Nanobody designs against a DUF596 domain-containing protein from Spirosoma

Target sequence: MTLSIDTYTSIIDHLKSQFFATGELWAVTAYANDYGIIGDYTSYKNRIDLFSSVLEEILRMKEARVGSKGEFLSGSPEEQDTQFKNAFPTTLEEMNEKAAYWWYLDECPGGLVWYTDIDDNEFETSPTGDGRFYLWT

Starting nanobody, numbered sequentially rather than by an antibody scheme: EVQLVESGGGLVQAGGSLRLFCAASGFTLKYHPTAWLRQAPGKRREWVALIQRGGRTYYADSVKDRFTISRDNAKNTVSLQMNSLKPEDTAIYFCARDKYNKFDLWGQGTQVTVSS

A model of the two together, with the target as the first chain:
């Protein structure tokens, strides 16, 4: 699915504002209609498709990477997104039961690692090598 | 040295309350998502509550509206206020720190026993 640039920007700016993790992106998919997105977002498939679309855009725009246990996920944005699609629990019921905890399980491919200008030991940011920093969520 | 230490567990009657504490040493807790999990005998470990870096909180359905997770940055602690306790809340309660998008540090746990 493809959204307008304004819609992607609105969601991504929300996520960047406090360096939110993939769990907040998942929460956004439940409120898709508040962003003017058309569709039935009680549907698990529609929520996964929206999650996927926004994640790919985050990666394409180079706003963040996906990482786990100190290592970055490899592959194109589409390949990384496919890893998430394959990892989601089979049913929405199972996903709701695991809720925010699922994102920290080994079956989850990883979480968001934001690019930032913050150089701060308390945030535990680390250098990218090109003048910016990684902030792991 | 880096560690988490839980406290505040004990024996309580059904309908009662307890407050658990998770104290961090060797690192600053406020920049780490922190969770409470629990494990009852013969059951898998299950999550209870999570507090995110920005202060947003999440709860398992079974404890929502009864438990409250909070963080005290001045004391470098996370706490779990548990109200309206039920026998099914009986478990060892653990706190865990997120780092690099995985829980990498766990406390030893504190026992909570709720009698009927």
């Amino acid at each position: 699915m493809t959204l307008s640039i304004d819609t992607y920007t609105s969601i991504i700016d929300h996520l960047k504002s406090q360096f939110f993790a993939t769990g907040e992106l998942w929460a956004v998919t439940a409120y898709a209609n508040d962003y003017g997105i058309i569709g039935d977002y009680t549907s698990y498939k529609n929520r996964i498709d929206l999650f996927s679309s926004v994640l790919e855009e985050i990666l394409r725009m180079k706003e963040a990477r996906v990482g786990s246990k100190g290592e970055f996920l490899s592959g194109s944005p589409e390949e990384q997104d496919t890893q998430f699609k394959n990892a989601f629990p089979t049913t929405l019921e199972e996903m709701n039961e695991k809720a925010a905890y699922w994102w920290y399980l080994d079956e989850c491919p990883g979480g968001l690692v934001w690019y930032t200008d913050i150089d701060d030991n308390e945030f535990e940011t680390s250098p990218t090598g090109d003048g910016r920093f990684y902030l792991w969520t | 040295e880096v560690q988490l230490v839980e406290s505040g567990g004990g024996l309580v009657q059904a309908g009662g309350s307890l407050r658990l504490f998770c104290a961090a040493s060797g690192f600053t807790l406020k920049y780490h998502p922190t969770a409470w999990l629990r494990q009852a005998p013969g059951k898998r470990r299950e999550w209870v509550a999570l507090i995110q870096r920005g202060g947003r909180t999440y709860y398992a359905d079974s404890v929502k509206d009864r438990f409250t997770i909070s963080r005290d940055n001045a004391k470098n602690t996370v706490s779990l206020q548990m109200n309206s306790l039920k026998p099914e809340d009986t478990a060892i309660y653990f706190c865990a720190r997120d780092k690099y998008n995985k829980f990498d540090l766990w406390g030893q746990g504190t026992q909570v026993t709720v009698s009927s």

All structures and effects on binding described here are computed, not measured.

1. The Phe103Trp variant should bind about as well as the starting nanobody, which remains the reference. In CDR3, Phe103 rests against target Tyr101 and Tyr104, whereas tryptophan keeps only Tyr104. Binder Leu37 and Leu50 also lose their contacts with these tyrosines, so the larger ring appears tolerated without adding anything.

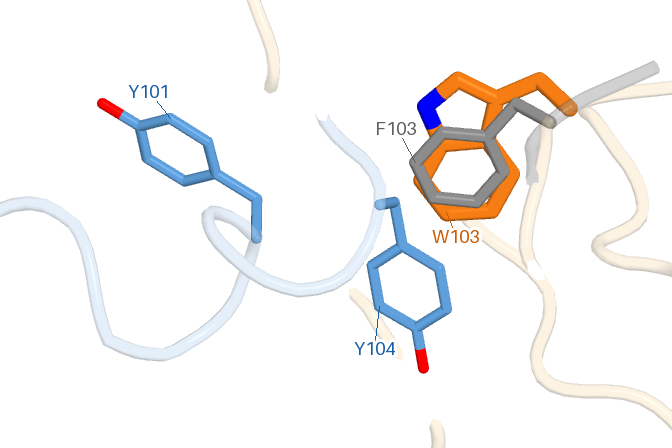
Phe103Trp beside target Tyr101 and Tyr104, with the old side chain in gray, the new one in orange and target residues in blue. Dashes in these pictures mark polar contacts in a single prediction; the text counts only contacts that most of the models share.

2. What Pro33Arg+Tyr100Leu does is reduce predicted binding, and neither mutation is kept. In the reference, Pro33 of CDR1 grazes target Tyr104 and Thr137, while Tyr100 of CDR3 lies against target Lys69, Gly70 and Trp136 and shares a backbone hydrogen bond with Lys69. The variant cannot be placed reliably on the target. Crowding by arginine and loss of the aromatic ring are both plausible causes.

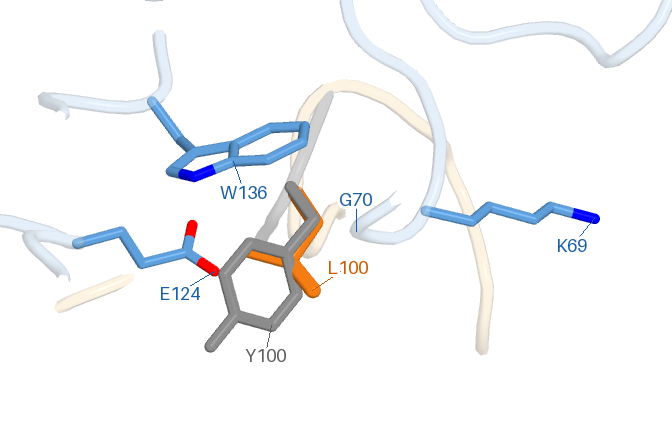
Tyr100Leu with target Lys69, Gly70, Glu124 and Trp136.

3. Binding after Lys102Phe is predicted to improve, and this design becomes the reference. The CDR3 lysine touches target Lys69 and hydrogen-bonds to the backbone of target Leu105 and Cys108. Phenylalanine gives up those bonds but stays against Lys69. Removing a positive charge beside another lysine may help in this setting, though the contacts alone do not explain the gain.

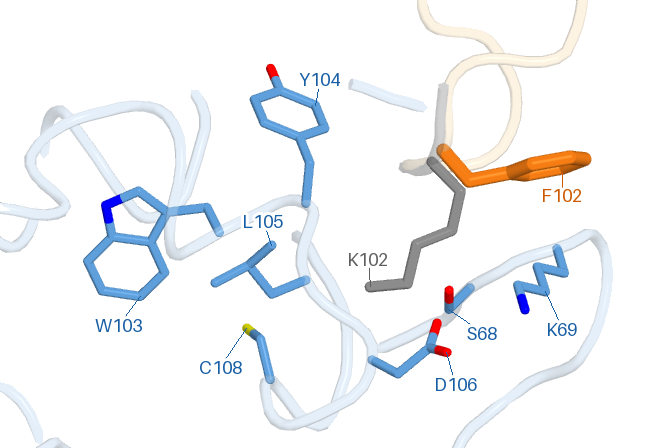
Lys102Phe among target residues including Lys69, Leu105, Asp106 and Cys108.

4. The Lys99Arg variant should hold the target about as tightly as the reference, which stays unchanged. Either side chain at this CDR3 position forms a salt bridge with target Glu124, so the two ways of presenting a positive charge seem interchangeable.

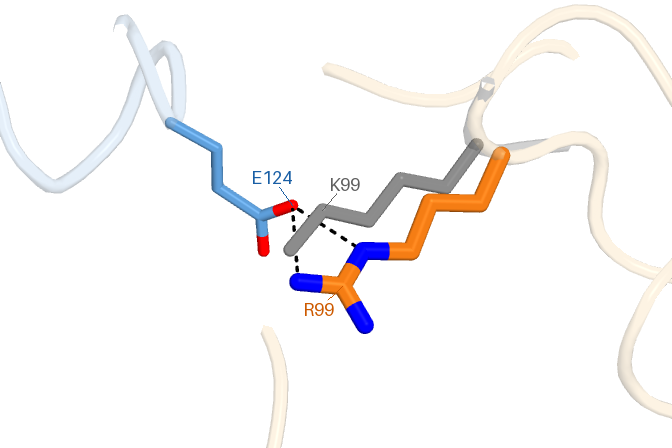
Lys99Arg next to target Glu124.

5. The expected effect of Phe103Leu is to weaken binding, so Phe103 stays. Where the ring meets both target Tyr101 and Tyr104, leucine only brushes Tyr104. Binder Leu37 parts from target Tyr101, and binder Asp98 replaces Gln52 as a hydrogen-bond partner of Tyr104. Since tryptophan is tolerated, the tyrosine pair probably prefers a broad aromatic face here.

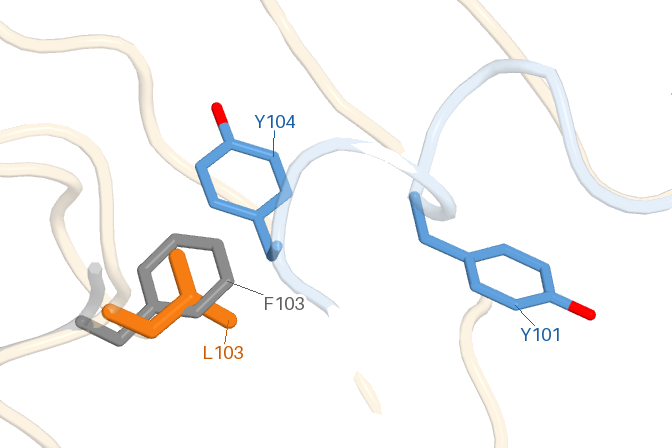
Phe103Leu with target Tyr101 and Tyr104.

6. Modelled binding after Tyr31Asn+Gly54Phe improves, and both mutations enter the reference. In CDR1, Tyr31 leans on target Glu122 and Phe123; asparagine hydrogen-bonds to the Glu122 backbone and to target Glu124 while staying against Phe123. In CDR2, Gly54 scarcely reaches target Gln18, whereas phenylalanine covers Gln18, Phe19 and Phe123. Binder Lys30 gains a salt bridge to Glu122, and binder His32 loses its bond to Glu124. Both the new polar contacts and the aromatic burial could contribute, and this design does not separate them.

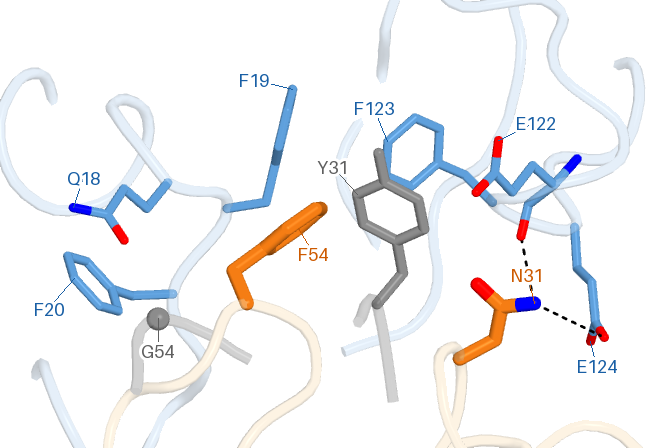
Tyr31Asn+Gly54Phe with target Gln18 to Phe20 and Glu122 to Glu124.

7. The Asn31Thr+Asp98Asn variant should bind less tightly than the reference and is set aside. Threonine touches target Glu122 and Phe123 but makes none of the hydrogen bonds of Asn31. In CDR3, residue 98 sits against target Tyr104 either way. Binder Asp61 also comes close to the like charge of target Glu97. The lost bonds are a reasonable suspect, but neither mutation is tested alone.

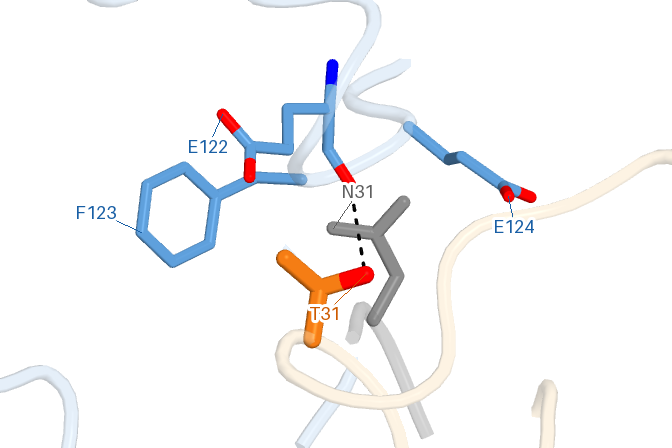
Asn31Thr beside target Glu122, Phe123 and Glu124.

8. What Asn101Leu does is sharply reduce predicted binding, so the reference stands. This CDR3 asparagine hydrogen-bonds to the backbone of target Gly67, Gly111, Leu112 and Thr137 and nestles against Gly111 and Trp136. Leucine retains only a nonpolar contact with Gly111. It is similar in size but has no side-chain donor or acceptor, and probably leaves the target's backbone groups without partners.

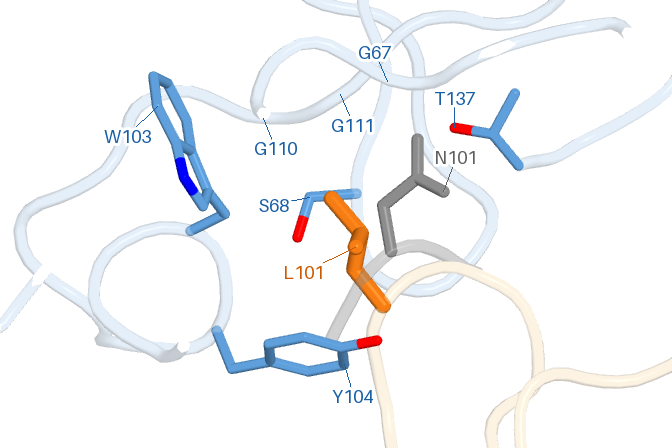
Asn101Leu among target residues including Gly67, Gly111 and Thr137.

9. Binding after Asp98Tyr is expected to deteriorate, and the mutation is dropped. Both side chains contact target Tyr104, but with tyrosine the binder framework loosens: Leu37 leaves target Tyr101, and Trp47 loses contacts with target Glu97 and Lys98. Although contacts are gained at target Glu122 and Glu124, the bulky ring may push the nanobody into a poorer fit.

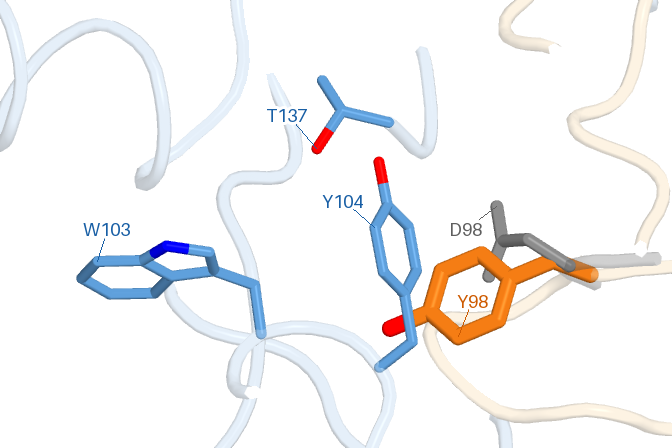
Asp98Tyr with target Trp103, Tyr104 and Thr137.

10. The Tyr58Phe variant should bind more weakly than the reference, so Tyr58 stays in CDR2. The ring still lies against target Ala100, but without the hydroxyl it cannot hydrogen-bond to target Glu24. Binder Trp47 also loses contacts with target Glu97 and Lys98, and binder Asn101 with target Trp136. The cost could come from these wider shifts as much as from the missing bond.

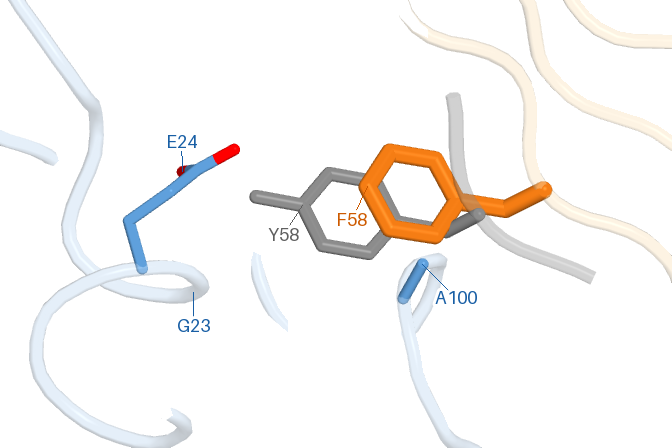
Tyr58Phe near target Gly23, Glu24 and Ala100.

11. What Asp98Ser does is greatly boost predicted binding, making this design the reference. Serine touches target Tyr104 just as aspartate does, and the gains appear elsewhere: binder Pro33 settles against target Tyr104 and Thr137, and binder Phe54 reaches target Leu135. A smaller, neutral side chain probably lets the surfaces close up and avoids the cost of burying a charge.

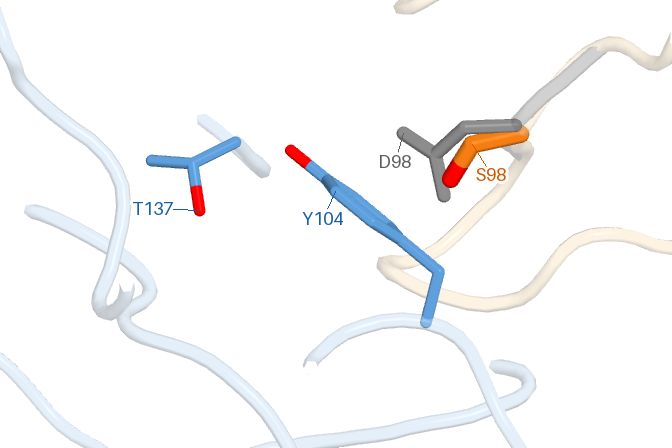
Asp98Ser beside target Tyr104 and Thr137.

12. Computed binding after Asn31Tyr+Pro33Ala deteriorates sharply, and neither mutation is carried forward. The restored tyrosine touches target Glu122 and Phe123 but lacks the hydrogen bond to the Glu122 backbone. Alanine hardly reaches target Tyr104 and loses proline's contact with target Thr137. Binder Leu50, Phe54 and Arg56 lose contacts too, suggesting that the altered CDR1 unsettles CDR2, though each mutation's share is unknown.

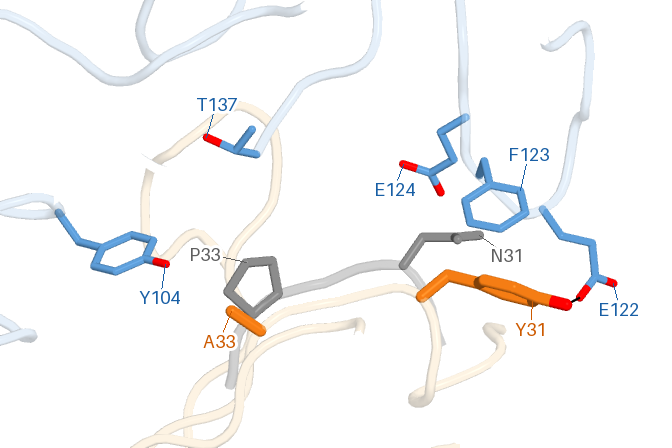
Asn31Tyr+Pro33Ala with target Tyr104, Glu122 to Glu124 and Thr137.

13. The Phe102Lys variant should bind about as well as the reference, which keeps Phe102. The ring now lies along target Lys69, Leu105 and Asp106. Lysine also contacts Lys69 and Leu105, and hydrogen-bonds to the backbone of target Trp103, Leu105 and Cys108. This reverses design 3 at no clear cost, so phenylalanine's earlier advantage seems to depend on the surrounding sequence.

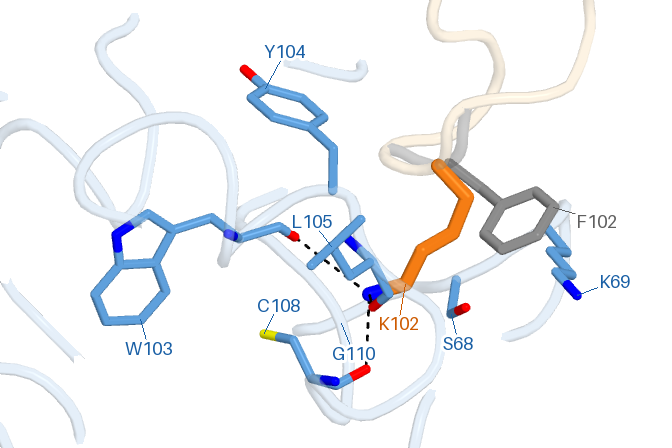
Phe102Lys among target residues including Lys69, Trp103, Leu105 and Cys108.

14. The predicted effect of Ser98Ile is to reduce binding, so serine is retained. Isoleucine still meets target Tyr104, but binder Pro33 loses its packing with target Tyr104 and Thr137, and binder Leu37 with target Tyr101. A regained salt bridge from binder Lys99 to target Glu124 does not compensate. Isoleucine and tyrosine are both neutral, so serine's advantage probably involves its small size as well as its lack of charge.

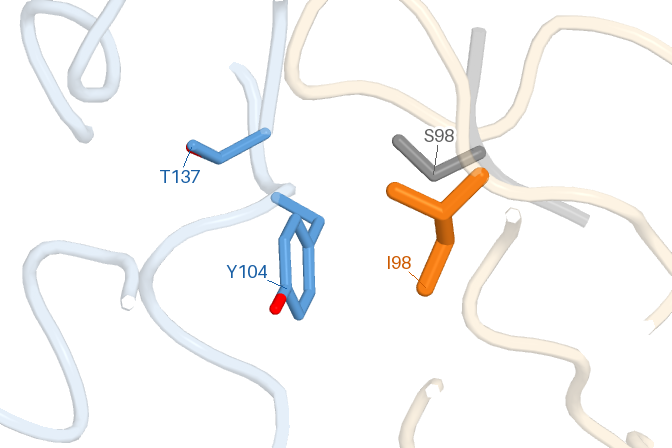
Ser98Ile next to target Tyr104 and Thr137.

15. Binding after Tyr58Leu is predicted to remain comparable, and the reference is unchanged. Leucine preserves the contact with target Ala100 and gives up the hydrogen bond to target Glu24. That bond therefore looks dispensable, at least with binder Ser98 present. The contacts do not explain why leucine is tolerated here when phenylalanine, on an earlier reference, is not.

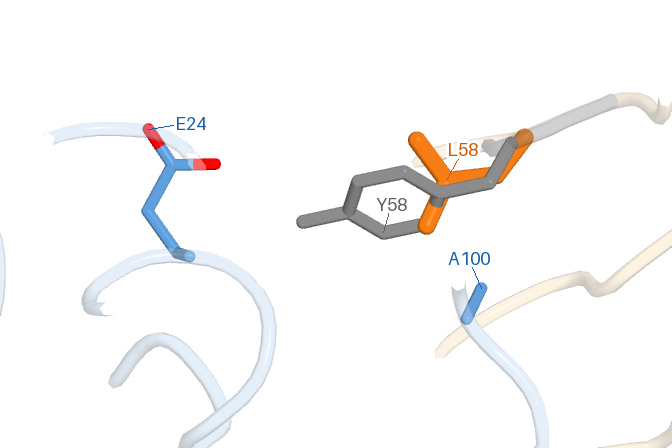
Tyr58Leu with target Glu24 and Ala100.

16. The Asn101His variant should bind less tightly than the reference and is not adopted. Histidine keeps a hydrogen bond to the target backbone at Gly111 and adds one at Trp103, but loses those at Gly67, Leu112 and Thr137. Neighbouring binder Phe102 also comes away from target Leu105 and Asp106. Polarity alone seems insufficient, as the site appears to suit the geometry of a compact amide.

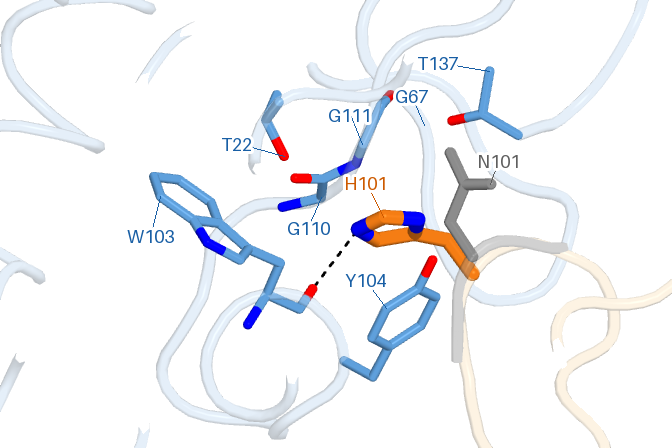
Asn101His among target residues including Gly67, Trp103, Gly111 and Thr137.

The best design overall is design 11, which carries Tyr31Asn+Gly54Phe+Asp98Ser+Lys102Phe. It has a confidently modelled interface and is predicted to bind far better than the starting nanobody.

Final sequence: EVQLVESGGGLVQAGGSLRLFCAASGFTLKNHPTAWLRQAPGKRREWVALIQRFGRTYYADSVKDRFTISRDNAKNTVSLQMNSLKPEDTAIYFCARSKYNFFDLWGQGTQVTVSS

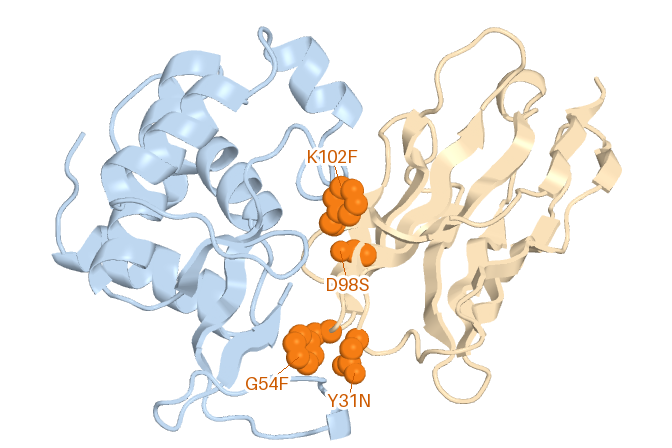
The whole final complex, with the target in pale blue, the binder in pale orange and side chains that differ from the start as orange spheres.

The predictions favor a binder that fits closely around target Tyr101 and Tyr104. On the nanobody, this means an aromatic residue at 103 and a small, neutral serine at 98, supported by Pro33 and by framework Leu37, Trp47 and Trp106. They also favor binder Asn101, whose amide reaches the target's backbone, and retaining binder Tyr100 against target Lys69 and Trp136. Around target Phe123, the preferred combination is a hydrogen-bonding asparagine at binder position 31 and a phenylalanine at 54. The evidence for positions 31, 33, 54 and 100 comes only from paired mutations.

Other binder positions allow more freedom: lysine or arginine at 99 and, in the final sequence, phenylalanine or lysine at 102 and tyrosine or leucine at 58. The predictions argue against bulk at 98, leucine or histidine at 101, leucine at 103, phenylalanine at 58, and the tested combinations that replace Asn31 or Pro33.